# Fitting a nanobody to a bacterial transporter

How can a binder suit a surface that is both greasy and charged? The target, a bacterial transporter or possibly one domain of it, mixes leucines with arginines and glutamate. Covering a leucine is usually favorable, but burying a charge is costly unless a polar partner replaces the lost water.

Target sequence: MTQQQPNNPLHGITLEALLTELVKQYGWEELARRVNINCFKNDPSIKSSLKFLRRTPWARTQVEALYLRLKNGPWHR

Starting nanobody: EVQLLESGGGEVQPGGSLRLSCAASGFTGRYVADSWYRQAPGKQREWVSTIFSDGGTHYAESVKGRFTISRDNAKNTLYLQMSSLRAEDTAVYYCAKYTGVEEGGEDYLYEYWGQGTLVTVKP

Modelled complex:
Amino acid sequence: MTQQQPNNPLHGITLEALLTELVKQYGWEELARRVNINCFKNDPSIKSSLKFLRRTPWARTQVEALYLRLKNGPWHR
Amino acid sequence: EVQLLESGGGEVQPGGSLRLSCAASGFTGRYVADSWYRQAPGKQREWVSTIFSDGGTHYAESVKGRFTISRDNAKNTLYLQMSSLRAEDTAVYYCAKYTGVEEGGEDYLYEYWGQGTLVTVKP
Repeated sequence: MTQQQPNNPLHGITLEALLTELVKQYGWEELARRVNINCFKNDPSIKSSLKFLRRTPWARTQVEALYLRLKNGPWHR
Repeated sequence: EVQLLESGGGEVQPGGSLRLSCAASGFTGRYVADSWYRQAPGKQREWVSTIFSDGGTHYAESVKGRFTISRDNAKNTLYLQMSSLRAEDTAVYYCAKYTGVEEGGEDYLYEYWGQGTLVTVKP
């Protein structure tokens, strides 16, 4: 095992922190193009988006996948 | 309780093939993605490939066309089929699994790592 353990098993990245980073990197308009859900298009906010994502596992998985594309490897834009 | 176990590493000649496996057990969260990483001696760990829960696959440019990531959902096992192997592919290969977990009113994305399997491509 090398030095990079998973973040503490008691503490992962929260959905809020993950979404905040995506909005910072892409902005709402680009985020809406990459993940086709209405809450990113129509009057988007972190709060309203979290509410939808917490209830919608398929959408949450797509957002999490986009985050992993951002954080894993050299793929870009 | 959570375990990832890599296997299938070994020595091969240049141009050869190997199939790596990563068996997962003890996971209860929502499956998001699996990845392969590798670390050559004295180098930083580098991303190799990812497969997502929707079946989408992505590859580092250095392995595209030579490596294929796949998953057997029934066996909860991740694979990396490596072909046309080169000396620069020599590394310890690690699998990583990403799961979503709801706990205490919060939603988390966790990352888990295996212990690695050594692939040596002879000069």

All structures and outcomes here are model predictions, and experiments might disagree. Each mutant edits the best binder so far, called the template. Numbering runs sequentially along each chain, following no antibody scheme.

## 1. Tyr110 and Glu111

With histidine in place of both Tyr110 and Glu111, does the binder hold the target more or less tightly than the template does?

Result: Neither; predicted binding is about equal, and the template stays. In the binder's CDR3 loop, position 110 trades target Pro9 and Gly12 for His11, while position 111 picks up Pro9. The exchanges may cancel out.

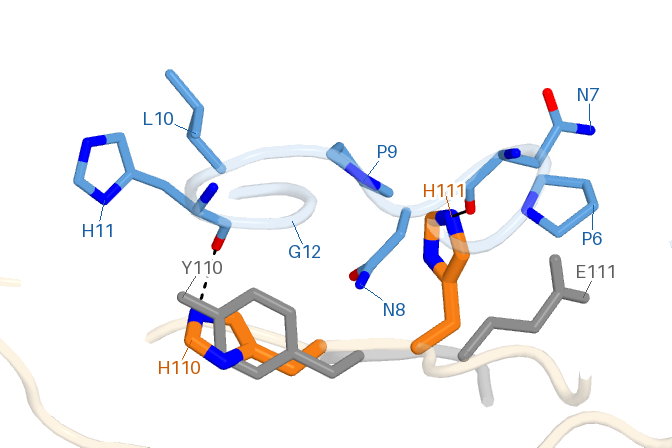
Histidines at 110 and 111 near target Pro9, His11 and Gly12, with old side chains gray, new ones orange and target residues blue. The close-ups each come from a single predicted structure, whose polar contacts are dashed; the description keeps to bonds found in a majority of the models.

## 2. Leu109 and Glu111

How do valine in place of Leu109 and isoleucine in place of Glu111 change binding?

Result: They sharply erode predicted binding. The template's Leu109 lies against target Leu18, Glu64 and Leu68 and pairs backbones with Ile13. Shorter valine may not fill that space, but the mutant cannot be placed reliably, and either edit could be responsible.

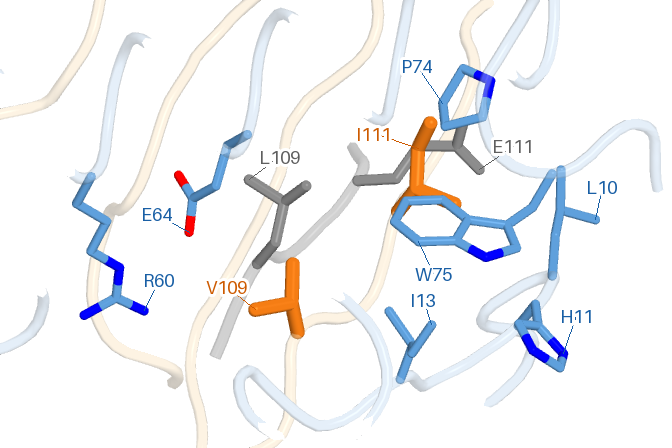
Valine at 109 and isoleucine at 111, with target His11, Ile13 and Glu64.

## 3. Glu102 and Asp107

What happens to recognition with tryptophan in place of Glu102 and valine in place of Asp107?

Result: Recognition is predicted to suffer. In CDR3, Val107 loses aspartate's salt bridges to target Arg54 and Arg60 and its backbone hydrogen bond to Leu15, and the binder shifts. Its Trp102 gains contact with those arginines, apparently without compensating.

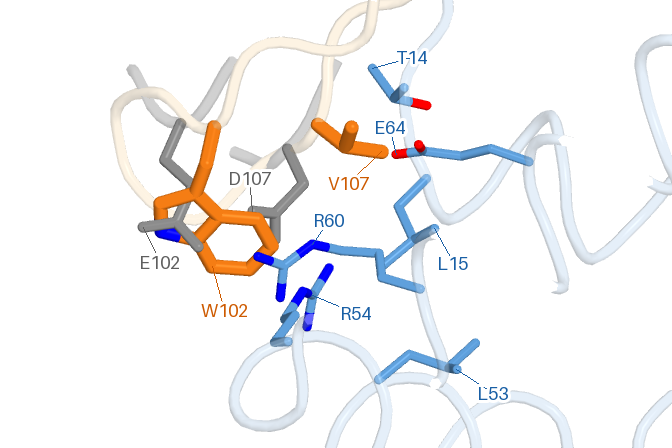
Tryptophan at 102 and valine at 107 near target Leu15, Arg54 and Arg60.

## 4. Val32 and Phe52

Does tyrosine in place of both Val32 and Phe52 affect binding?

Result: It seems to: predicted binding weakens greatly, and no dependable pose emerges. In the template, CDR1's Val32 meets target Glu64, and CDR2's Phe52 covers target Ala65, Leu68 and Arg69. One or both tyrosines may crowd this helix.

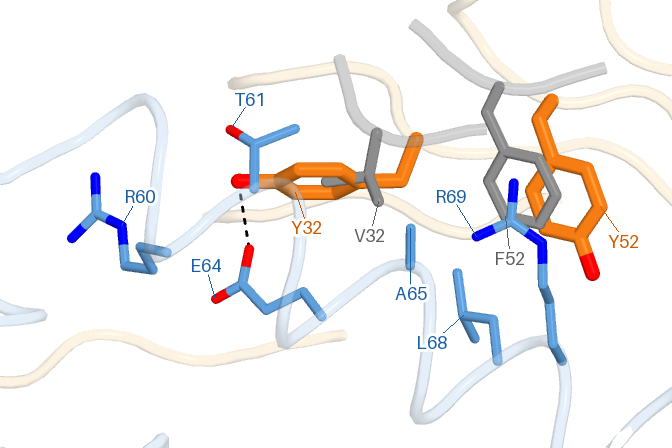
Tyrosines at 32 and 52, with target Glu64, Ala65, Leu68 and Arg69.

## 5. Val32 and Glu111

Is binding up, down or flat with isoleucine in place of Val32 and glutamine in place of Glu111?

Result: Flat, as modelled. The binder's Ile32 reaches beyond target Glu64 to Thr61, Ala65 and Leu68, and its Gln111 hydrogen-bonds to target Asn8. The extra contact brings no clear benefit, so neither edit is kept.

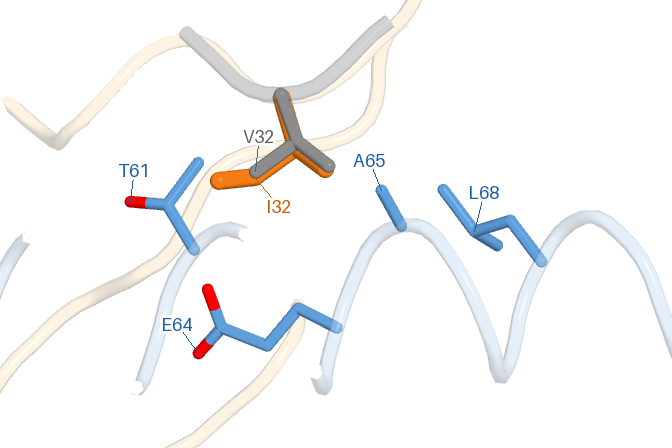
Isoleucine at 32 beside target Thr61, Glu64, Ala65 and Leu68.

## 6. Tyr31 and Tyr98

Is binding stronger or weaker with threonine in place of Tyr31 and arginine in place of Tyr98?

Result: Far weaker in the prediction, with the binder's placement uncertain. The template's Tyr31 has no steady partner, whereas its Tyr98 rests on target Leu68. A charge beside that leucine is the likelier problem, though neither edit is tested alone.

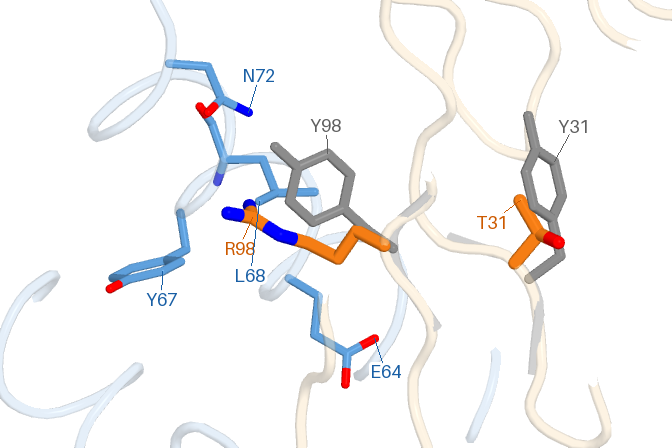
Threonine at 31 and arginine at 98, overlaid on the template's pose, with target Glu64, Tyr67, Leu68 and Asn72.

## 7. Gly56 and Tyr110

How does recognition respond to serine in place of Gly56 and leucine in place of Tyr110?

Result: Predicted recognition improves, and this mutant becomes the template. In CDR2, Ser56 hydrogen-bonds to target Arg69, where glycine had no lasting contact. Binder Leu110 gives up tyrosine's packing and only grazes target His11 and Gly12. The new bond is a plausible cause, but either edit may contribute.

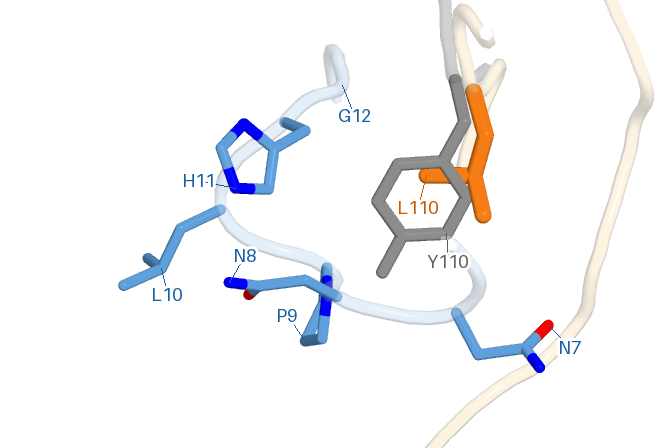
Leucine at 110 near target Pro9, His11 and Gly12.

## 8. Asp54 and Gly100

What do leucine in place of Asp54 and arginine in place of Gly100 do to binding?

Result: They severely erode predicted binding. Binder Leu54 only brushes the target. In CDR3, Arg100 bonds to target Thr61 and Glu64 but brings positive charge close to Arg60. The binder shifts, and its Arg30 loses target Arg60 and Thr61, suggesting that the binder's arginines compete for one patch.

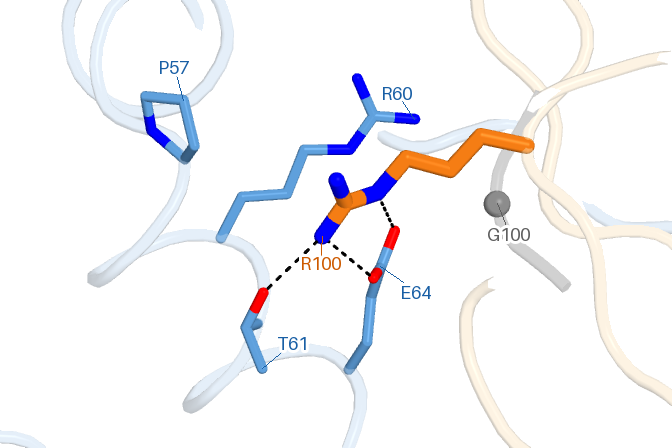
Arginine at 100 near target Pro57, Arg60, Thr61 and Glu64.

## 9. His58 and Gly100

Do aspartate in place of His58 and serine in place of Gly100 affect binding?

Result: They seem to: predicted binding improves, and both edits join the template. Binder Asp58 forms a salt bridge with target Arg69, where the previous template's histidine had no steady contact. Binder Ser100 hydrogen-bonds to target Arg60 and Glu64; a hydroxyl both donates and accepts, which suits opposite charges. Either edit, or both, could explain the gain.

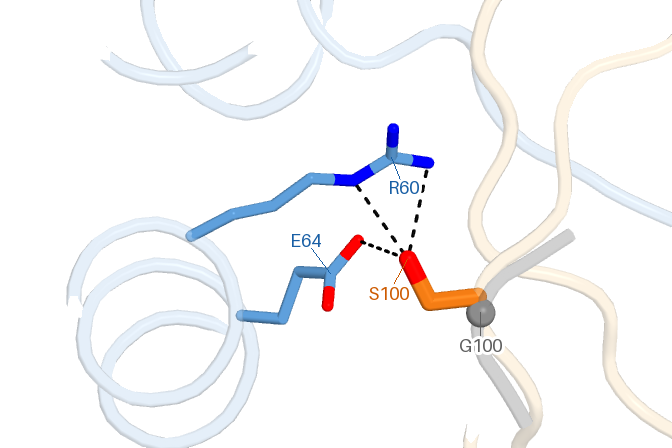
Serine at 100 with target Arg60 and Glu64.

## 10. Phe52 and Tyr98

Does binding go up, go down or stay flat with alanine in place of Phe52 and valine in place of Tyr98?

Result: Steeply down, as computed, with no trustworthy pose. Both rings touch target Leu68 in the template, so shrinking them together probably strips away much of its hydrophobic cover.

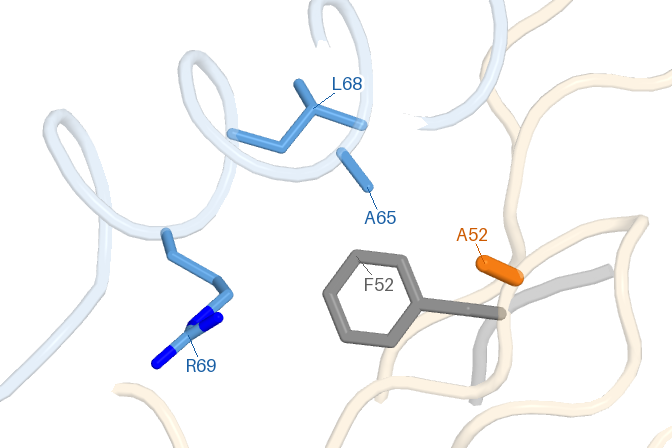
Alanine at 52, with target Ala65, Leu68 and Arg69.

## 11. Val32 and Glu106

Do isoleucine in place of Val32 and tyrosine in place of Glu106 leave the binder with a firmer or looser hold on the target?

Result: Neither; modelled binding looks about equal, and the template stands. Binder Ile32 adds contact with target Thr61, while CDR3's Tyr106 finds no stable partner. Isoleucine again seems merely tolerated.

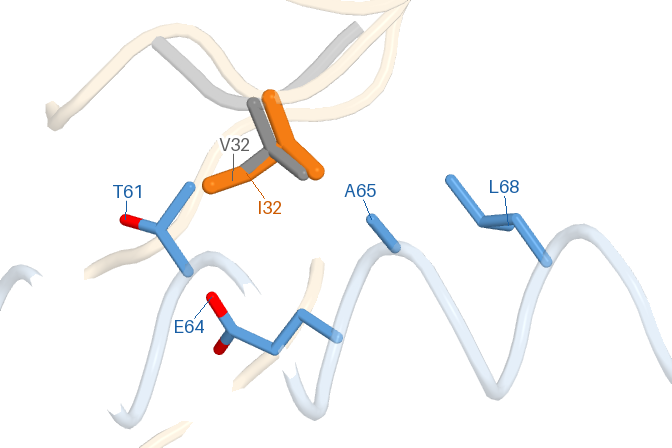
Isoleucine at 32 near target Thr61 and Glu64.

## 12. Phe52 and Tyr112

How do alanine in place of Phe52 and phenylalanine in place of Tyr112 change binding?

Result: They erode predicted binding. Binder Ala52 loses target Leu68 and Arg69 and scarcely reaches Ala65. Position 112 skims target Gln5 with either side chain, so the missing ring at 52 is the likelier cause.

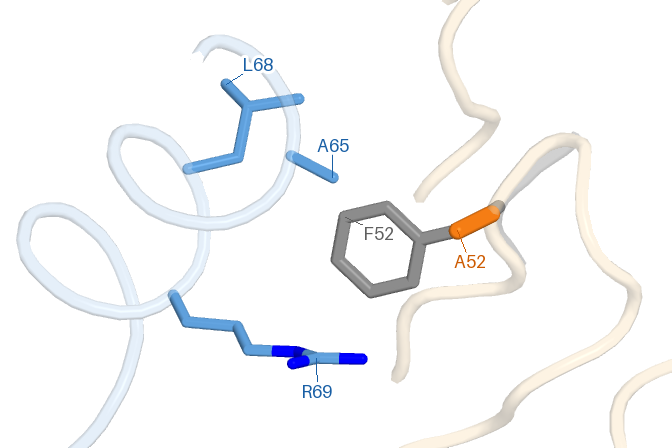
Alanine at 52 opposite target Ala65, Leu68 and Arg69.

## 13. Phe52 and Leu109

What happens to recognition with leucine in place of Phe52 and tyrosine in place of Leu109?

Result: Predicted recognition suffers badly. Binder Leu52 retains only target Ala65. Binder Tyr109 keeps its backbone pairing and adds contacts, including hydrogen bonds to target Arg60 and Glu64, but leaves Leu68. The binder shifts, and its Arg30 and Ser56 lose hydrogen bonds. Those losses and the lost packing on target Leu68 may outweigh the additions.

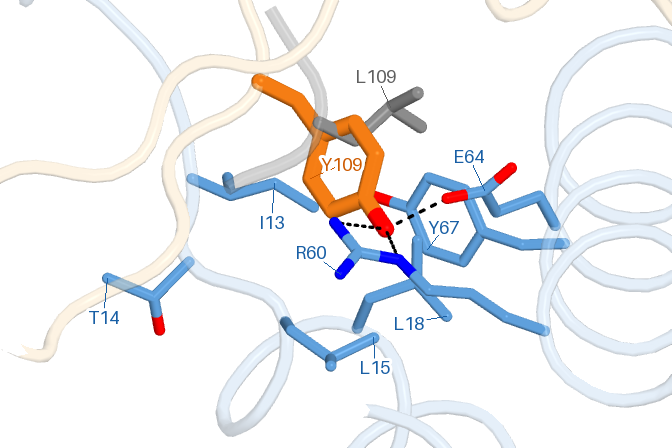
Tyrosine at 109 among target Ile13, Leu18, Arg60 and Glu64.

## 14. Arg30 and Asp107

Does tyrosine in place of both Arg30 and Asp107 affect binding?

Result: It doesn't appear to in the prediction, so the template stays. Position 30 loses its bonds to target Thr61 and Glu64, and position 107 its salt bridges. However, binder Tyr107 still lies against target Arg54 and Arg60 and pairs backbones with Leu15. Removing the repulsion between binder Arg30 and target Arg60 may offset the losses.

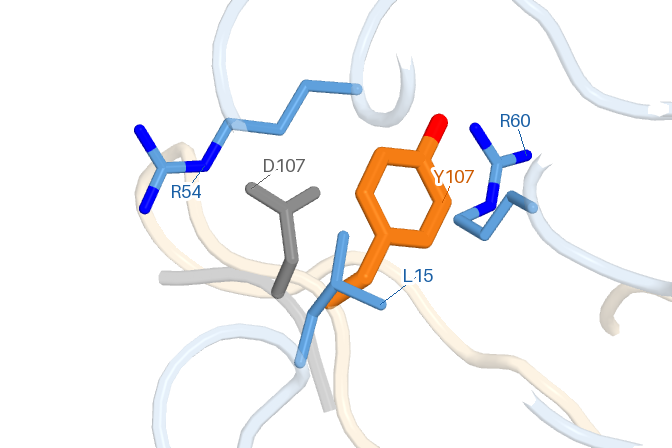
Tyrosine at 107 beside target Leu15, Arg54 and Arg60.

## 15. Val101 and Leu110

Is binding up, down or flat with isoleucine in place of Val101 and tyrosine in place of Leu110?

Result: Down, as modelled. Position 101 loses its backbone hydrogen bond to target Arg60, while the restored tyrosine meets target Gly12. Binder Ser100 also releases Arg60, and target Arg54 switches its salt bridge from binder Asp107 to Glu106. A disturbed CDR3 bonding network may be responsible.

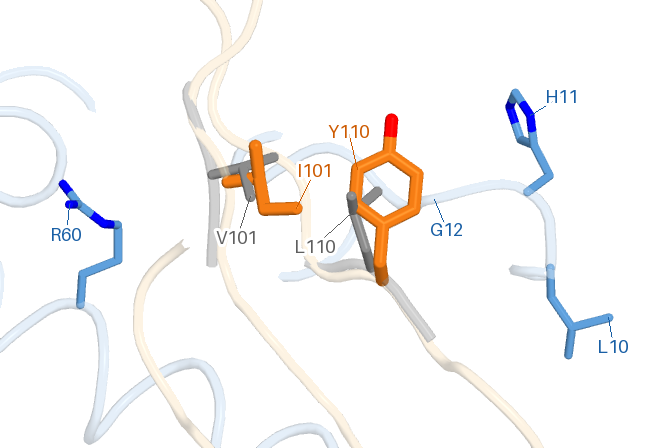
Isoleucine at 101 and tyrosine at 110, with target His11, Gly12 and Arg60.

## 16. Glu106 and Asp107

Is binding stronger or weaker with tyrosine in place of Glu106 and tryptophan in place of Asp107?

Result: Far weaker, by prediction. Binder Tyr106 again finds no partner. Binder Trp107 keeps the backbone bond to target Leu15 but loses the salt bridges. The binder shifts, and its Ser100 and Val101 lose their bonds to target Arg60. Since mutant 14 tolerates losing this charge, tryptophan's bulk is a plausible cause.

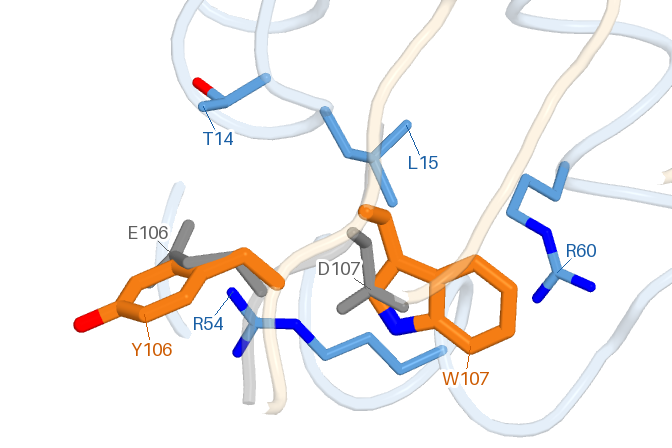
Tyrosine at 106 and tryptophan at 107 near target Thr14, Leu15, Arg54 and Arg60.

## Which design comes out best?

Mutant 9 does, with far better predicted binding than the start. It carries Ser56 and Leu110 from mutant 7, plus Asp58 and Ser100.

Final sequence: EVQLLESGGGEVQPGGSLRLSCAASGFTGRYVADSWYRQAPGKQREWVSTIFSDGSTDYAESVKGRFTISRDNAKNTLYLQMSSLRAEDTAVYYCAKYTSVEEGGEDYLLEYWGQGTLVTVKP

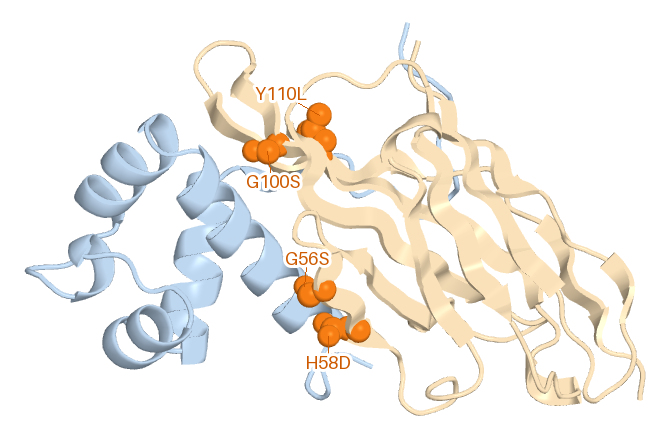
The final complex, with the target pale blue, the binder pale orange and side chains that differ from the start as orange spheres.

## What does this target want from a binder?

Every mutant pairs two edits, so preferences at single positions are inferences. The predictions favor hydrophobic cover for target Leu68, supplied by binder Phe52, Tyr98 and Leu109. Around it, they favor compact polar partners for the charges: binder Ser56 and Asp58 for target Arg69, and binder Ser100 for target Arg60 and Glu64.

They also favor keeping the backbone bonds from binder positions 101, 107 and 109 to target Arg60, Leu15 and Ile13, respectively. Aspartate suits position 107, although tyrosine is tolerated alongside tyrosine at 30.

The predictions argue against removing the rings at 52 and 98, resizing the leucine at 109, putting arginine at 98 or 100, or using valine or tryptophan at 107. They favor new contacts that leave the binder seated as it is, since every mutant seen to shift the pose fares worse.